User: Here are a bacterial thioredoxin family protein and an antibody Fv designed against it.

Target: MEITIFGTGCAKCETLARNAGQAAAELGIDYTLIKVSDMQEIVSRGVMMTPAMAVDGKIMVMGRVPTVDGICDLIRKATAK

Starting design: VH: QVQLVQSGGGVVQPGRSLKLSCLASGYNFDQYAMNWVKQRPGRGLEWIGRIVVESGTTHYNQDFKDRFTISRDKSKNTLYLQMNSLRPEDTAVYYCARFRNESLADWGQGTLVTVSS VL: DIQMTQSPSTLSASVGDRVTITCKASENVEHYVSWYQQKPGKAPKLLIYGADDLKTGVPSRFSGSGSGTDFTLTISSLQPDDFATYYCGQSYSKPYTFGQGTKVEVK

Computed backbone of the complex, before any changes:
């Protein structure tokens, strides 16, 4: 599973990355974390607000930092059968 | 290869305490949740709780929350179960298990705890 | 709490038989069901996760199916190594819960 964090390295971006890692651990899903901080790339990926998170290329949240439980729900939705 | 090696069991009297250990190897201990599971002789499986190793966040089955505490030592790759005020119904085999792909994917060999006067 | 109810509790079978064990959840658990095998004196062993995903190293005669509340473990051609007790378990919500077990024994 690939988790992408979009943002410029602000405090909210670091919290989102930490919460995403903890959520993946709670579900036991192996993952690679990718941080995208280049604004041109952020906009080209369709990210309208930072911080944002994508799971396997699918943007799951923009402009907010969900709880660990909320990210578990987002990961489950993104990886649903 | 993932290994979970358990220790710390034994025979104890009611009202006493016991601390079980589970030593993990063959994977990055910090990236998963670890669980404890109880099995009474001739009975099924009962989930006690878990700890997310990196954060230390725990969740418990309410049946165990008052007397059992899950902890870990990241530097020793070791999971613990502290069992207090032991009762005869706590007599069981206790398993540690790694949570992976939303399942209990890897199990320790089990530790027998016998609570008898 | 989500109850998991297995059927049958005991099953007598011969080598070569097709074996089917069912598990019913009291609430929708989507596909978050796993199947475990346990032999006397041994720890449980994961066979199937996510209702139908075979754990690496588990023989292909094992398969799982179902979603929502009704789940099935199938052994297509029972082998001598498959006489054991089988448990379903759900990881949809905490507390995680298990079925009561199905003992598969020699007919």
């Amino acid at each position: 599973m690939e988790i992408t964090i979009f943002g410029t390295g602000c405090a909210k971006c670091e919290t989102l990355a930490r919460n995403a890692g903890q959520a993946a651990a709670e579900l036991g899903i192996d993952y690679t974390l990718i941080k995208v901080s280049d604004m041109q790339e952020i906009v080209s990926r369709g990210v309208m607000m930072t911080p944002a998170m994508a799971v396997d290329g699918k943007i799951m949240v923009m402009g907010r930092v969900p709880t660990v439980d909320g990210i578990c729900d987002l990961i489950r939705k993104a990886t649903a059968k | 290869q993932v290994q979970l090696v358990q220790s710390g069991g034994g025979v104890v009297q009611p009202g006493r305490s016991l601390k079980l250990s589970c030593l993990a190897s063959g994977y990055n201990f910090d990236q998963y949740a670890m669980n404890w599971v109880k099995q009474r002789p001739g009975r099924g499986l009962e989930w006690i709780g878990r700890i997310v190793v990196e954060s230390g966040t725990t969740h418990y089955n309410q049946d165990f929350k008052d007397r059992f505490t899950i902890s870990r030592d990241k530097s020793k790759n070791t999971l613990y179960l502290q069992m207090n005020s032991l009762r005869p119904e706590d007599t069981a085999v206790y398993y540690c298990a790694r949570f992976r792909n939303e399942s209990l994917a890897d199990w320790g060999q089990g530790t027998l705890v016998t609570v008898s006067s | 709490d989500i109850q998991m109810t297995q059927s049958p509790s005991t099953l007598s079978a011969s080598v070569g038989d097709r074996v089917t064990i069912t598990c019913k959840a009291s609430e929708n658990v989507e596909h978050y069901v796993s199947w475990y095998q346990q032999k006397p004196g041994k720890a449980p062993k994961l066979l199937i996760y996510g209702a139908d995903d075979l754990k690496t190293g588990v023989p292909s005669r094992f398969s799982g199916s179902g979603s929502g509340t009704d789940f099935t473990l199938t052994i297509s051609s029972l082998q001598p190594d498959d006489f054991a007790t089988y448990y379903c378990g759900q990881s949809y919500s905490k507390p995680y819960t298990f079925g009561q077990g199905t003992k598969v024994e020699v007919k």

How does the antibody sit?

Reply: All structures and outcomes here are model predictions, and experiments might show something different. Numbering is sequential along each chain.

The heavy chain covers the end of a target helix and the following loop. Heavy Arg50 forms a salt bridge with target Glu26, while heavy Tyr32 and Arg100 hold target Asp30. The CDR-H3 backbone hydrogen-bonds to target Leu27 and Gly28. Heavy Glu102 and the light chain surround Arg76 on another target helix, and light Asp52 and Asp53 pair with the target's terminal Lys81.

User: What happens with heavy Arg100Leu and light Tyr32Arg?

Reply: Predicted binding is weaker than for the starting design. Leucine gives up the salt bridge to target Asp30 and only grazes the loop. In CDR-L1, arginine replaces a ring lying against target Arg76, bringing positive charges together. Either mutation could be responsible.

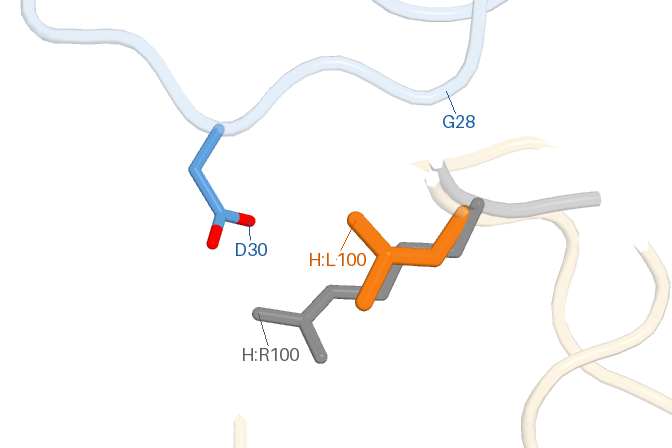
Heavy Arg100Leu near target Gly28 and Asp30, with the old side chain gray, the new one orange and target residues blue. In every panel, a dashed line is a polar contact in that particular model; a bond that most other predictions lack is treated as absent in the text.

User: What about light His31Tyr with light Tyr92Arg?

Reply: This candidate is a large predicted loss. In the starting design, light His31 rests against target Lys81, and the backbone of light Tyr92 hydrogen-bonds to target Arg76. The model cannot place the variant reliably, so there are no new contacts to explain the loss.

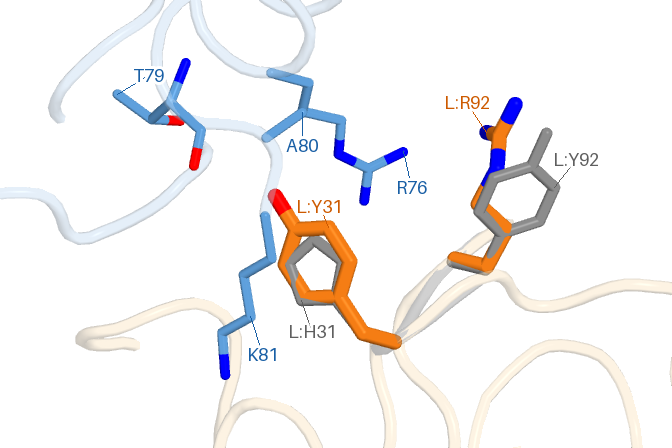
Light His31Tyr and Tyr92Arg laid onto the earlier pose, with target Arg76, Thr79, Ala80 and Lys81.

User: And heavy Arg100Ser with heavy Asn101Arg, in CDR-H3?

Reply: The pair is computed to be unfavorable. Heavy Arg101 keeps the backbone hydrogen bond to target Gly28, but the short serine loses the salt bridge and hardly reaches target Asp30. Moving the positive charge along by one residue apparently does not replace that pairing.

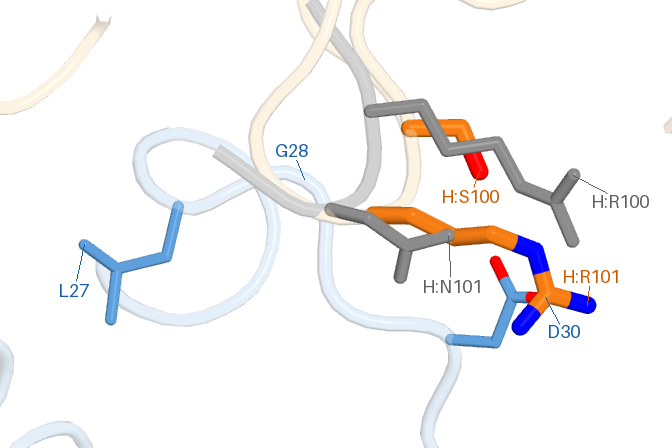
Heavy Arg100Ser and Asn101Arg with target Leu27, Gly28 and Asp30.

User: How does heavy Tyr32Phe with heavy Arg100Phe fare?

Reply: It is far inferior by the score, and its placement is uncertain. The original tyrosine hydrogen-bonds to target Asp30 and the arginine forms a salt bridge with it. Phenylalanine can do neither, which plausibly leaves that carboxylate without a polar partner.

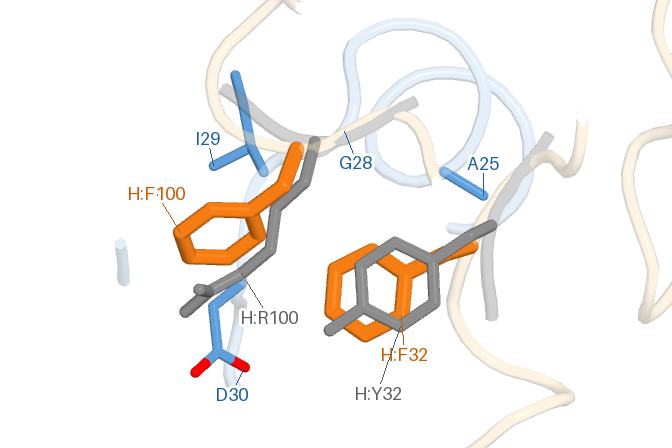
Heavy Tyr32Phe and Arg100Phe with target Ala25, Gly28, Ile29 and Asp30.

User: What does heavy Gln31Arg do in CDR-H1?

Reply: It is a predicted gain, and this candidate becomes the current lead. Glutamine only brushes target Ala25. The longer arginine reaches Tyr31 on a target strand, lying against it and hydrogen-bonding to its backbone. That extra reach probably explains the improvement.

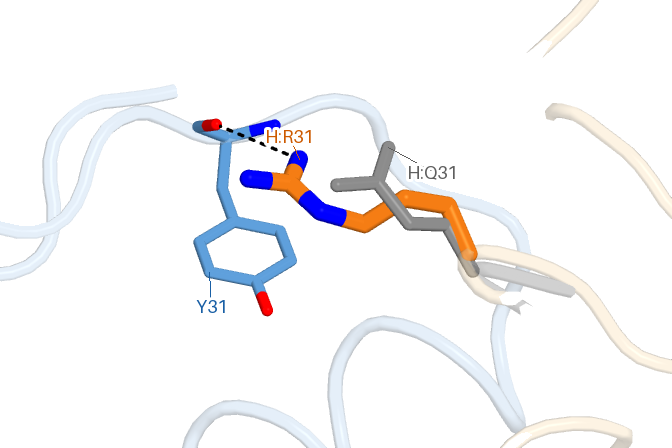
Heavy Gln31Arg with target Tyr31.

User: What about heavy Arg50His with heavy Phe99Met?

Reply: Predicted binding is stronger, so both mutations join heavy Arg31 in the current lead. Histidine still touches target Glu26 but loses arginine's salt bridge and hydrogen bond. Methionine meets target Glu26 and Leu27 more lightly than phenylalanine does.

The new contacts arise nearby. Heavy Ala33 settles against target Glu26 and makes a backbone hydrogen bond with target Ala25, while light Lys94 takes over the salt bridge to target Glu26. Less bulk may let the helix sit closer, though neither mutation can be credited separately.

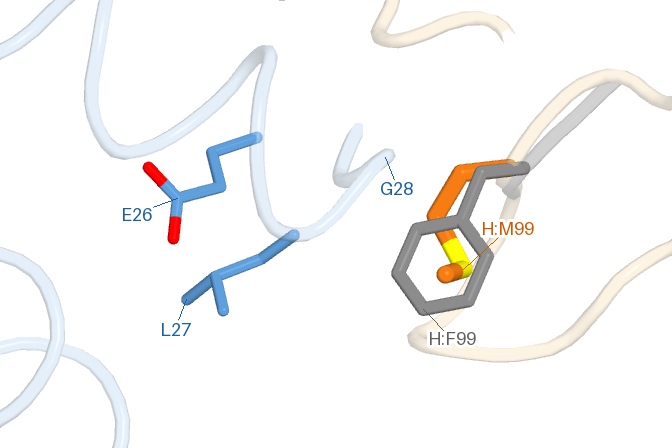
Heavy Phe99Met with target Glu26, Leu27 and Gly28.

User: And light His31Lys?

Reply: Predicted binding is about the same, and the current lead stays. Histidine's contact with target Lys81 gives way to neighboring positive charges, and the backbone bond from light Gly50 to that lysine disappears. Heavy Ser55 gains a hydrogen bond to target Gln22, but the contacts do not clearly explain the tolerance.

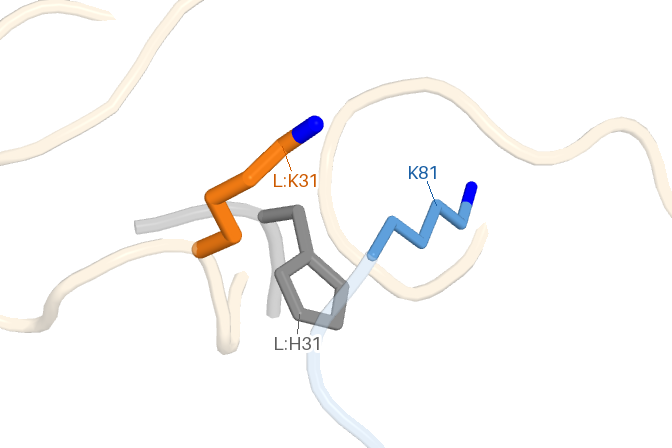
Light His31Lys with target Lys81.

User: What does light Asp53Trp do in CDR-L2?

Reply: It is computed to be strongly unfavorable. Aspartate forms a salt bridge with target Lys81, whereas tryptophan lies against target Thr67 in a different binding pose. Trading the charge for a bulky ring seems to unsettle the original arrangement.

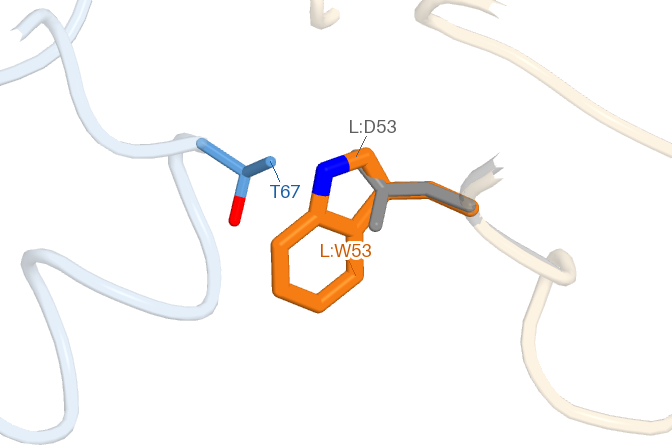
Light Asp53Trp with target Thr67, the old binder laid onto the new pose.

User: How about heavy Arg31Ala with heavy Val52Arg?

Reply: The score is essentially level, so neither is kept. Alanine gives up the contacts with target Tyr31 and only skims target Ala25. In CDR-H2, where valine simply touches target Glu26, arginine adds a salt bridge to it, a hydrogen bond to target Gln22 and contact with target Val68. A gain at one site may offset a loss at the other.

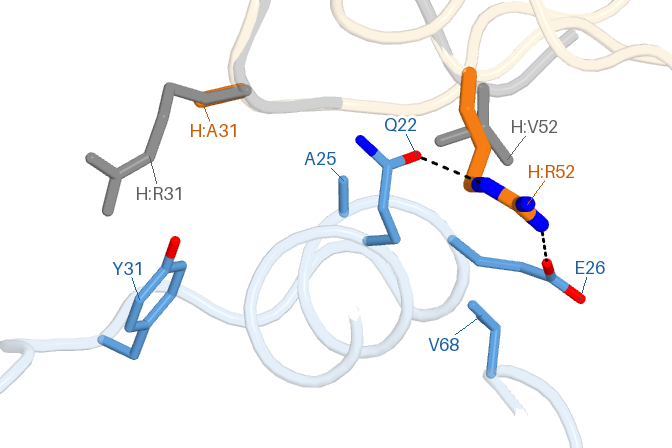
Heavy Arg31Ala and Val52Arg with target Gln22, Ala25, Glu26, Tyr31 and Val68.

User: And light Tyr32Gly with light Tyr92Arg?

Reply: The pair is computed to be roughly neutral, leaving the current lead in place. Glycine removes the ring against target Arg76. Light Arg92 loses the backbone bond to that residue and lies against it despite their like charges, but gains a salt bridge to target Asp73. Some contacts with target Lys81 also go. Since Tyr92Arg appears in the earlier large loss too, its effect may depend on the surrounding residues.

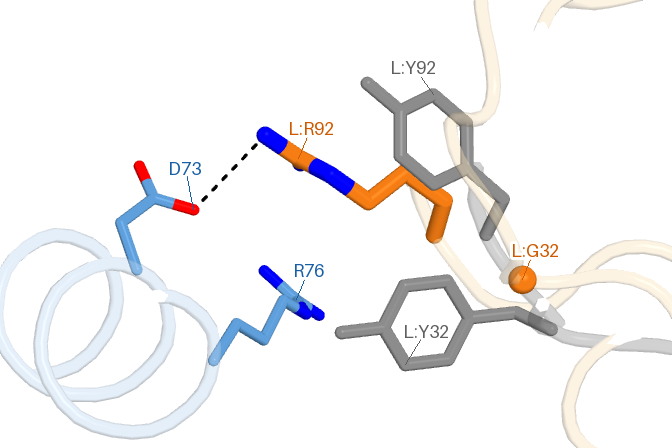
Light Tyr32Gly and Tyr92Arg with target Asp73 and Arg76.

User: What happens with heavy Glu102Gly?

Reply: That is a predicted loss. The backbone bond to target Leu27 survives, but the side chain's contact with that leucine and its salt bridge to target Arg76 are gone. Glutamate likely matters because it engages both target helices at once.

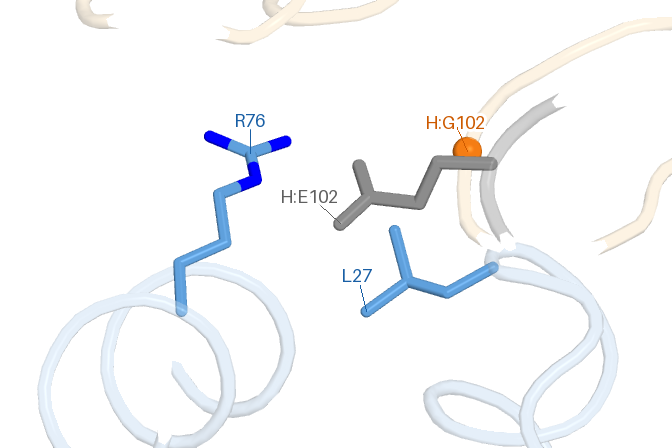
Heavy Glu102Gly with target Leu27 and Arg76.

User: What about heavy Val52Glu with heavy Ser55Leu?

Reply: Predicted binding is much weaker. In the current lead, valine touches target Glu26 and serine touches target Gln22, but neither replacement keeps a stable contact. Repulsion between the glutamates is a plausible cause, consistent with arginine pairing with target Glu26 from the same position. Leucine's bulk could also contribute.

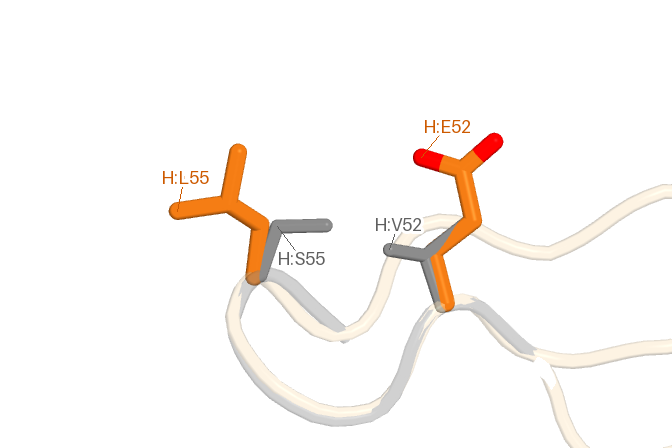
Heavy Val52Glu and Ser55Leu, with the old binder laid onto the new pose and no target residue close enough to draw.

User: And heavy Ala33Lys with light Tyr32Asp?

Reply: The result is a large predicted loss, with no dependable pose. Heavy Ala33 sits close against target Ala25 and Glu26, where lysine may not fit. Aspartate also removes the ring beside target Arg76. The charges look complementary, but shape may matter more, and the two effects cannot be separated.

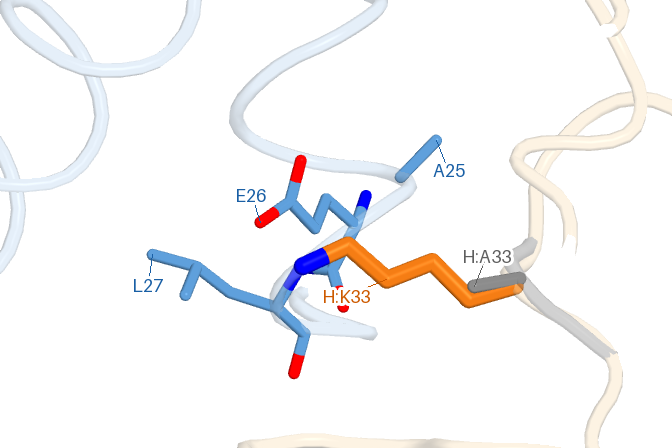
Heavy Ala33Lys laid onto the earlier pose, with target Ala25, Glu26 and Leu27.

User: How does light Tyr32His compare?

Reply: Predicted binding hardly changes, and the current lead stays. Histidine lies against target Arg76 as tyrosine does, suggesting that a smaller ring can serve here. Light His31 loses contact with target Lys81, while the heavy chain gains hydrogen bonds to target Gln22 and Leu27.

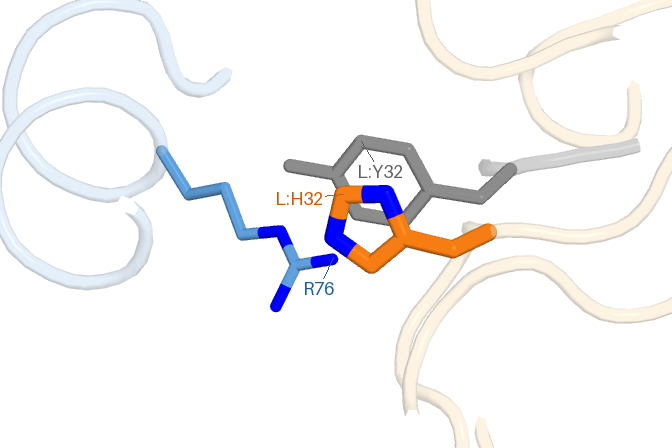
Light Tyr32His with target Arg76.

User: What about heavy Tyr32Lys with light Tyr92Thr?

Reply: This candidate is inferior by the score. Lysine turns tyrosine's hydrogen bond with target Asp30 into a salt bridge, and threonine keeps the backbone bond to target Arg76. Those contacts do not explain the loss, although the missing aromatic rings may have helped shape the antibody's loops.

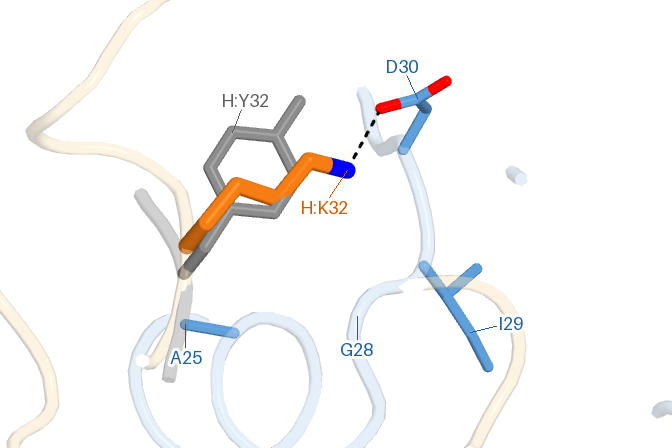
Heavy Tyr32Lys with target Ala25, Gly28, Ile29 and Asp30.

User: And heavy Arg100His with light Lys94Arg?

Reply: The pair is computed to be favorable and becomes the current lead. Histidine replaces the salt bridge to target Asp30 with a hydrogen bond, retaining a polar link that leucine, serine and phenylalanine are not seen to make. In CDR-L3, arginine keeps lysine's salt bridge to target Glu26 and adds one to target Asp69. Heavy Tyr32 and Met99 also settle against target Gly28 and Leu27, respectively. Either mutation, or both, may drive the gain.

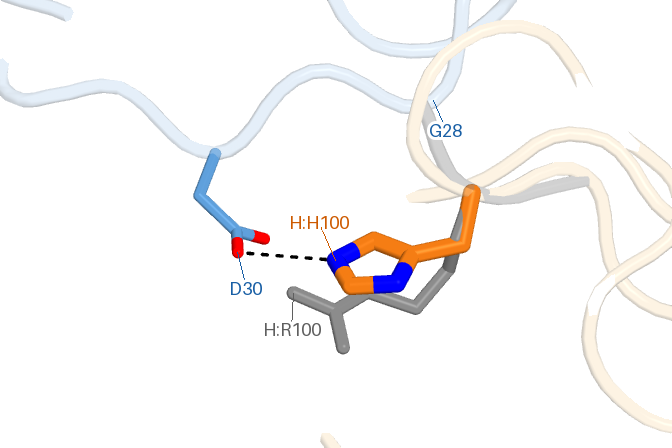
Heavy Arg100His with target Gly28 and Asp30.

User: Which design is best overall?

Reply: It is the one carrying heavy Gln31Arg, Arg50His, Phe99Met and Arg100His with light Lys94Arg. Its predicted binding is much stronger than the starting design's, and its interface is modelled with confidence.

Final design: VH: QVQLVQSGGGVVQPGRSLKLSCLASGYNFDRYAMNWVKQRPGRGLEWIGHIVVESGTTHYNQDFKDRFTISRDKSKNTLYLQMNSLRPEDTAVYYCARMHNESLADWGQGTLVTVSS VL: DIQMTQSPSTLSASVGDRVTITCKASENVEHYVSWYQQKPGKAPKLLIYGADDLKTGVPSRFSGSGSGTDFTLTISSLQPDDFATYYCGQSYSRPYTFGQGTKVEVK

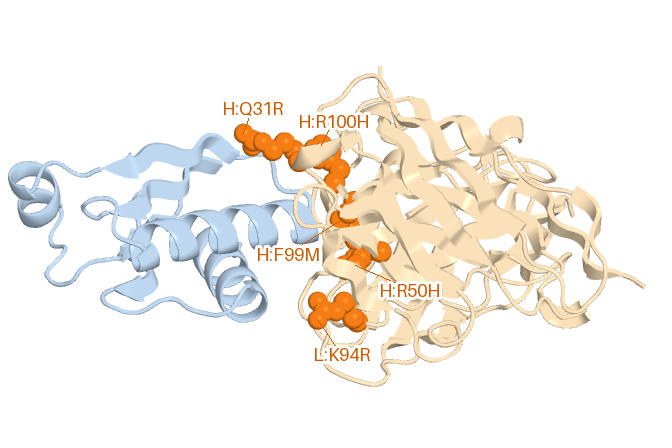
The whole final complex, with the target pale blue, the binder pale orange and side chains that differ from the start as orange spheres.

User: So what does this target want from a binder?

Reply: The predictions favor a close fit around target Ala25 to Gly28, with backbone hydrogen bonds from heavy Ala33, Asn101 and Glu102. They favor a small residue at heavy 33, and histidine with methionine at heavy 50 and 99.

Around that core, they favor polar partners for target Asp30, namely heavy Tyr32 and His100, and arginine at light 94 to span target Glu26 and Asp69. Arginine at heavy 31 extends the interface to target Tyr31. The target's basic residues are best met by acids, with heavy Glu102 at Arg76 and light Asp52 and Asp53 at Lys81. Either tyrosine or histidine suits light 32.

The clearest things to avoid are removing the side chain of heavy Glu102 and putting a bulky ring at light 53. Paired mutations also argue, less directly, against stripping target Asp30 of its polar partners, placing an acid beside target Glu26 or crowding heavy 33. An added salt bridge does not by itself guarantee stronger predicted binding.